An isoleucine set among the charged side chains of a helix marks this site on the UPF0145 protein MJ1413 from Methanocaldococcus jannaschii, the target of the nanobody reviewed here. Every structure, and every gain, loss or tie, is computed rather than measured.

Target sequence: MGGMITTTTPYIEGKKIIKYLGFVHGVASVYVTVKYYEDVKDAYERALRESEDTALIRMVDNAKKLGANAIIGINSNYAMVGEKGDMIMVGIYGTAVVVEEDG

Starting nanobody: QVQLVESGGGMVQPGGSLRLSCAASGFTFSDYSMSWVRRAPGKGPEWVSYISSGGGSTIYADSVKGRFTISRDNAKNTLYLQMNSLKPEDTALYYCARLYRWGREYDHWGQGTQVTVSS

Numbering runs sequentially along each chain, without an antibody scheme. Each variant is compared with the parent sequence, meaning the best design up to that point.

## Variant 1: p.Ser30Trp

Binder Ser30 in CDR1, which hydrogen-bonds to target Lys35, becomes tryptophan. The change is predicted to be neutral and is not kept. The indole lies against target Lys35 and Tyr37, apparently trading a polar contact for packing of similar worth.

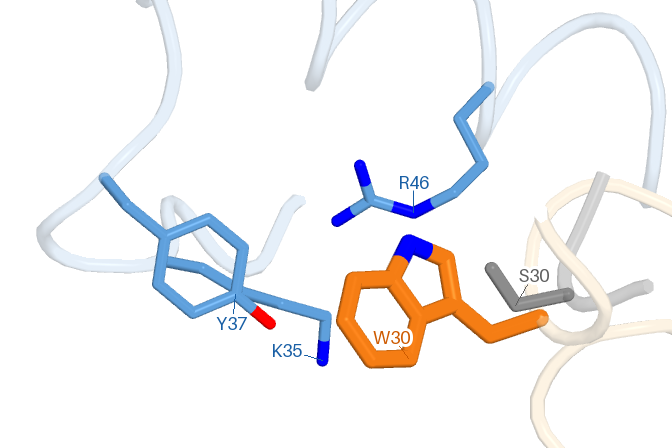
The p.Ser30Trp change with target Lys35, Tyr37 and Arg46, showing the old side chain in gray, the new one in orange and target residues in blue. Only one of the repeated predictions is pictured each time, with dashes for its possible hydrogen bonds; some don't hold up in repeat predictions, and the text doesn't count them.

## Variant 2: p.Ile59Leu

Leucine replaces binder Ile59, a CDR2 residue resting on target Ile57 and Arg58. The prediction is about level, so the parent sequence stands. Leucine keeps both contacts and also reaches target Asp61, suggesting that either aliphatic shape fits.

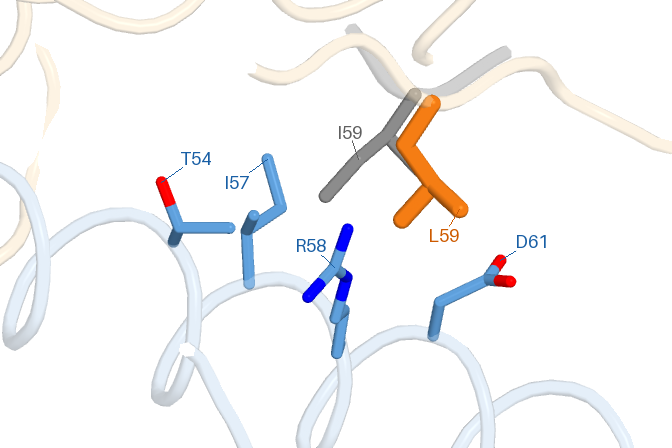
The p.Ile59Leu change beside target Thr54, Ile57, Arg58 and Asp61.

## Variant 3: p.Ser30Arg

Arginine takes the place of binder Ser30, the hydrogen-bond partner of target Lys35. Predicted binding is essentially unchanged, and serine stays. Arginine instead touches and hydrogen-bonds to target Tyr37, which may offset the lost lysine contact.

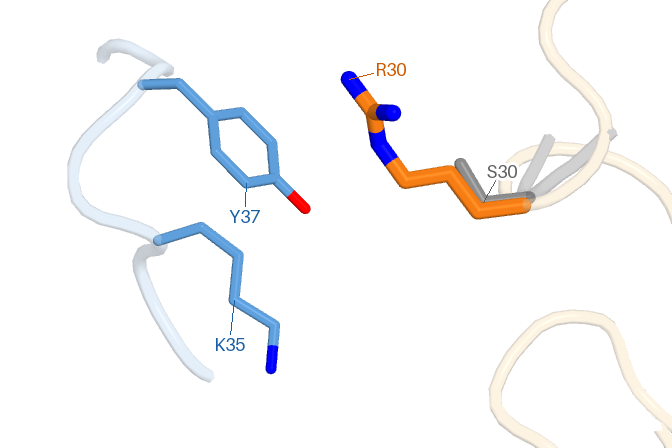
The p.Ser30Arg change with target Lys35 and Tyr37.

## Variant 4: p.Ser30Asp

The same serine, with its hydrogen bond to target Lys35, becomes aspartate. This variant is predicted to bind better and becomes the parent sequence. Binder Asp30 forms a salt bridge with the lysine. Complementary charge is the likely reason, since neither tryptophan nor arginine brings a gain.

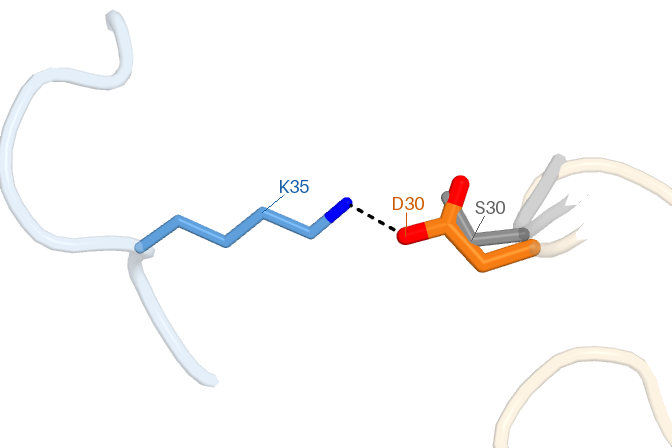
The p.Ser30Asp change next to target Lys35.

## Variant 5: p.Gly54Tyr

Binder Gly54 in CDR2, whose backbone hydrogen-bonds to target Glu50, becomes tyrosine. The variant is a far poorer predicted binder and is dropped. It cannot be placed reliably on the target, so contacts offer no explanation, though a large ring may crowd this turn.

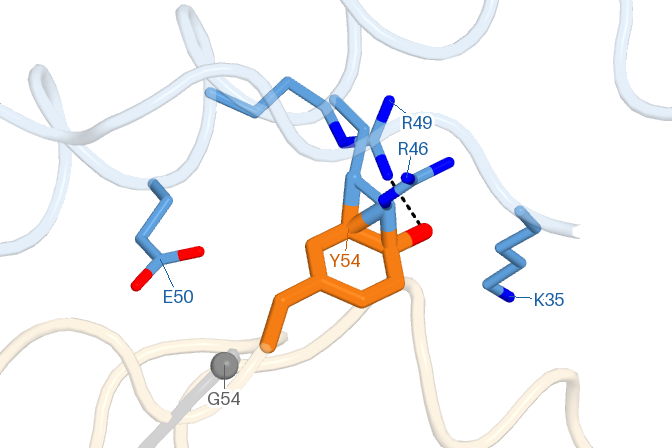
The p.Gly54Tyr change among target Lys35, Arg46, Arg49 and Glu50.

## Variant 6: p.Gly54Thr and p.Arg101Asp

Threonine replaces binder Gly54 beside target Glu50, and aspartate replaces CDR3 Arg101, which lies against the similarly charged target Arg49. Together they are predicted to be neutral, and neither is retained. The threonine touches and hydrogen-bonds to Glu50, while the aspartate finds no lasting partner. Binder Tyr50 and Leu99 lose their packing against target Asp53, perhaps cancelling any benefit.

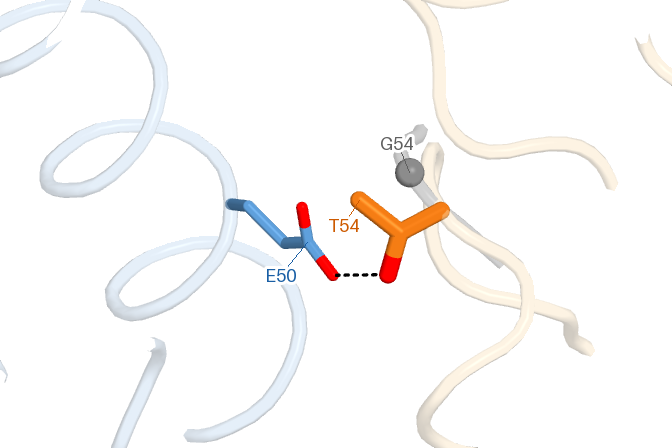
The p.Gly54Thr change with target Glu50.

## Variant 7: p.Gly54Glu and p.Arg101Lys

Binder Gly54, bonded to target Glu50, becomes glutamate, while binder Arg101, next to target Arg49, becomes lysine. The pair comes out far behind in the prediction and is discarded. No dependable pose emerges. Repulsion between the new glutamate and Glu50 is plausible, but the lysine's share cannot be separated.

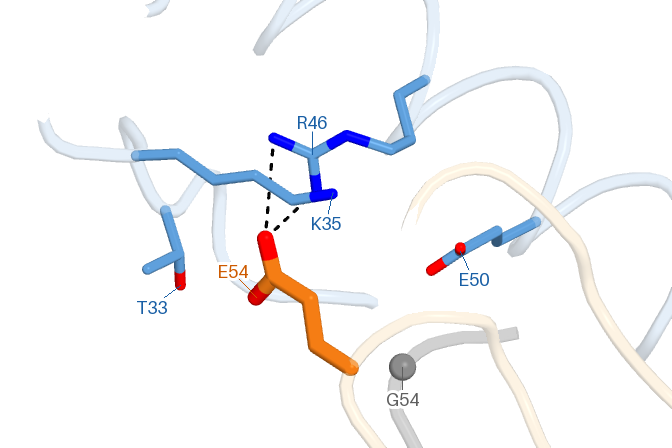
The p.Gly54Glu change near target Thr33, Lys35, Arg46 and Glu50.

## Variant 8: p.Gly54Ser and p.Arg104Tyr

Serine replaces binder Gly54 at target Glu50, and tyrosine replaces CDR3 Arg104, which leans on target Leu56 and Val60. The combination is predicted to be beneficial, and both changes carry forward. Serine keeps the backbone bond to Glu50 and adds one through its hydroxyl. Tyrosine covers target Met4, Leu56, Ile57 and Val60 and hydrogen-bonds to Lys64. An aromatic ring probably suits this nonpolar patch better than arginine does, although either change could account for the gain.

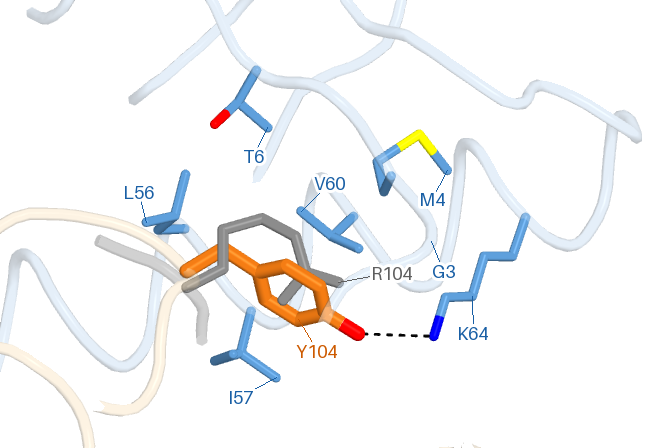
The p.Arg104Tyr change with target residues including Met4, Leu56, Ile57, Val60 and Lys64.

## Variant 9: p.Trp102Asp and p.Tyr104Arg

In CDR3, Trp102, which contacts target Glu52, becomes aspartate, and Tyr104 on the nonpolar patch reverts to arginine. The variant is predicted to bind far worse, so both aromatics stay. Its placement is too uncertain to assign contacts. An acid near Glu52, the loss of tyrosine packing, or both may be responsible.

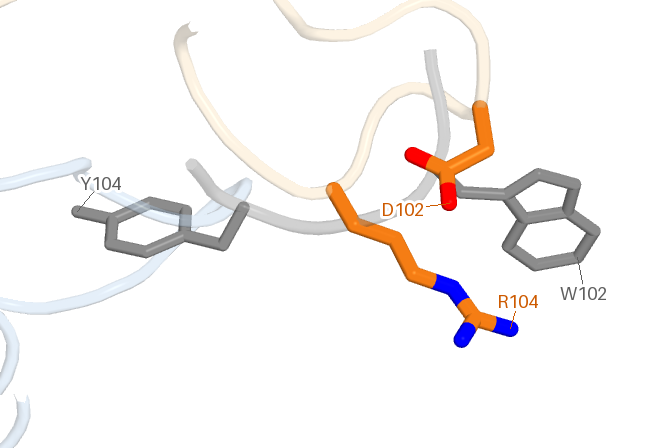
The p.Tyr104Arg and p.Trp102Asp changes, with the old binder overlaid on the new pose and no target residue near enough to draw.

## Variant 10: p.Ser54Asp

Binder Ser54, which holds target Glu50 through backbone and hydroxyl, becomes aspartate. This is predicted to be strongly deleterious, and serine remains. The model gives no trustworthy pose, but the lone change supports the inference that an acid here repels Glu50, as glutamate may in variant 7.

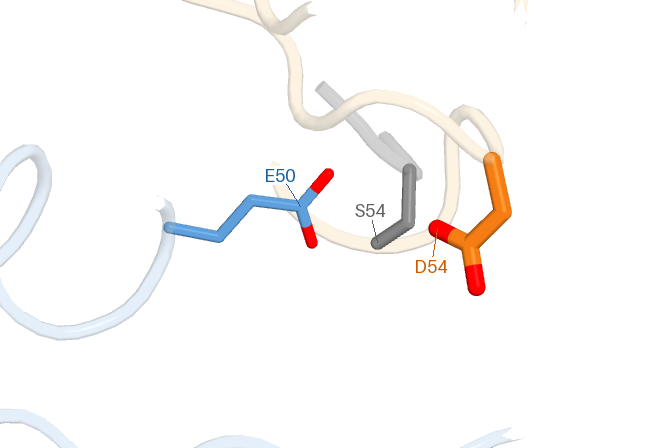
The p.Ser54Asp change beside target Glu50.

## Variant 11: p.Ser52Asn and p.Tyr104Arg

Asparagine replaces CDR2 Ser52, another hydrogen-bond partner of target Glu50, and arginine replaces binder Tyr104 over target Leu56, Ile57 and Val60. The result is a much poorer predicted binder and is set aside. With no reliable pose, the cause stays open. Both variants that restore Arg104 fall sharply, which hints that tyrosine matters, but neither isolates it.

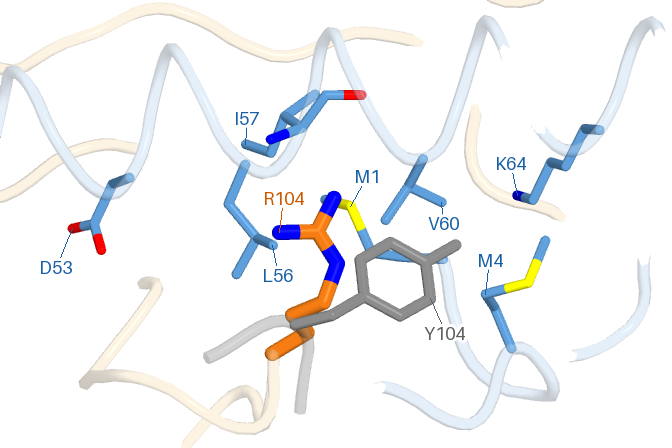
The p.Tyr104Arg change with target residues including Asp53, Leu56, Ile57, Val60 and Lys64.

## Variant 12: p.Trp102Gln

Binder Trp102, lying against target Glu52, becomes glutamine. The prediction shows little difference, and the parent sequence is kept. Glutamine makes no persistent contact, and binder Ser54 loses its backbone bond to target Glu50. New salt bridges, from binder Asp31 to target Arg46 and binder Arg101 to target Glu52, may compensate. The indole itself seems dispensable.

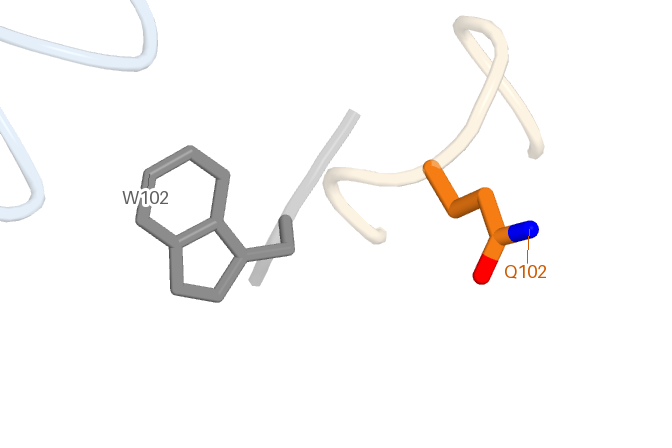
The p.Trp102Gln change, with the old binder superimposed on the new pose and no target residue within drawing range.

## Variant 13: p.Ser57Asp

Aspartate replaces CDR2 Ser57, which sits against target Thr54. The variant comes out ahead in the prediction and becomes the parent sequence. Binder Asp57 keeps that contact and adds a salt bridge to target Arg58, so charge pairing again seems the likely cause.

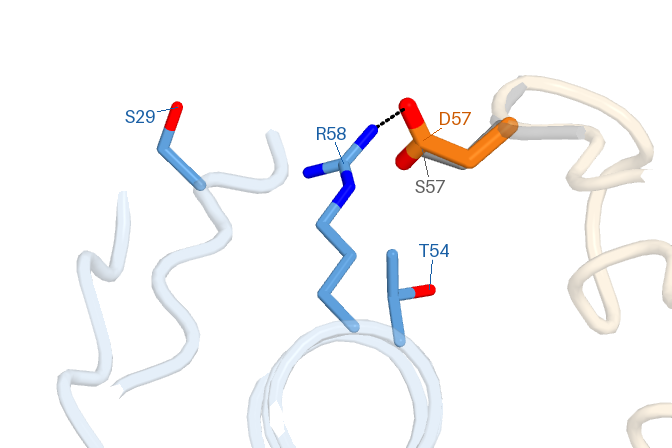
The p.Ser57Asp change with target Ser29, Thr54 and Arg58.

## Variant 14: p.Ser33His and p.Tyr106Asn

CDR1 Ser33, which touches and hydrogen-bonds to target Asp53, becomes histidine, and CDR3 Tyr106, which only grazes target Met1 and Ile57, becomes asparagine. The pair is predicted to bind much worse and is not adopted. Histidine still bonds to Asp53 and also touches target Glu50, while asparagine has no stable contact. Binder Tyr50 and Leu99 lose their packing on Asp53, and Tyr50 loses its bond to the backbone of target Thr54. The larger histidine may push these neighbors away, though the asparagine could also contribute.

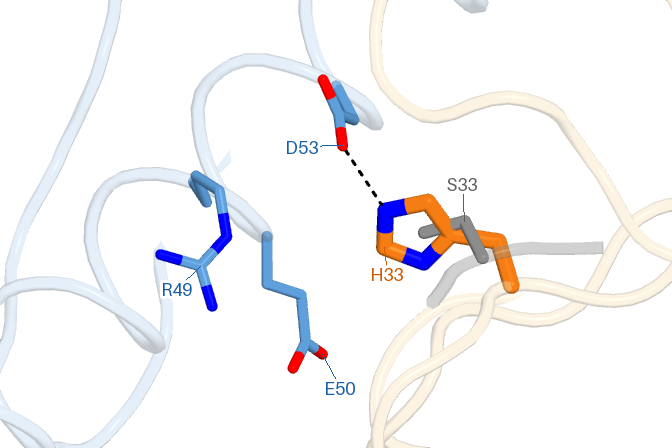
The p.Ser33His change beside target Arg49, Glu50 and Asp53.

## The resulting design and the target's preferences

Variant 13 is the best overall, carrying p.Ser30Asp, p.Gly54Ser, p.Ser57Asp and p.Arg104Tyr. It is predicted to bind far better than the starting nanobody, with moderate confidence in the modelled interface.

Final sequence: QVQLVESGGGMVQPGGSLRLSCAASGFTFDDYSMSWVRRAPGKGPEWVSYISSSGGDTIYADSVKGRFTISRDNAKNTLYLQMNSLKPEDTALYYCARLYRWGYEYDHWGQGTQVTVSS

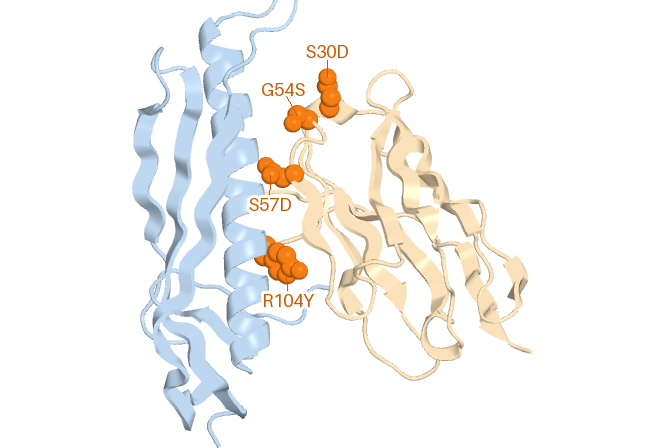
The whole final complex, with the target in pale blue, the binder in pale orange and side chains that differ from the start as orange spheres.

The predictions favor small hydrogen-bonding side chains facing the target's helical acids: binder serines 52, 53 and 54 around Glu50, and Ser33 at Asp53. They also favor packing along the helix, with binder Tyr50 over target Asp53, Thr54 and Ile57, isoleucine or leucine at binder position 59, and probably Tyr104 over target Leu56, Ile57 and Val60. The clearest individual gains come from aspartates at binder positions 30 and 57, opposite target Lys35 and Arg58.

The predictions disfavor an acid or a bulky ring at binder position 54. Binder His33, Asn52, Lys101, Asp102, Asn106 and a return to Arg104 warrant caution, although their predicted losses appear only in paired changes.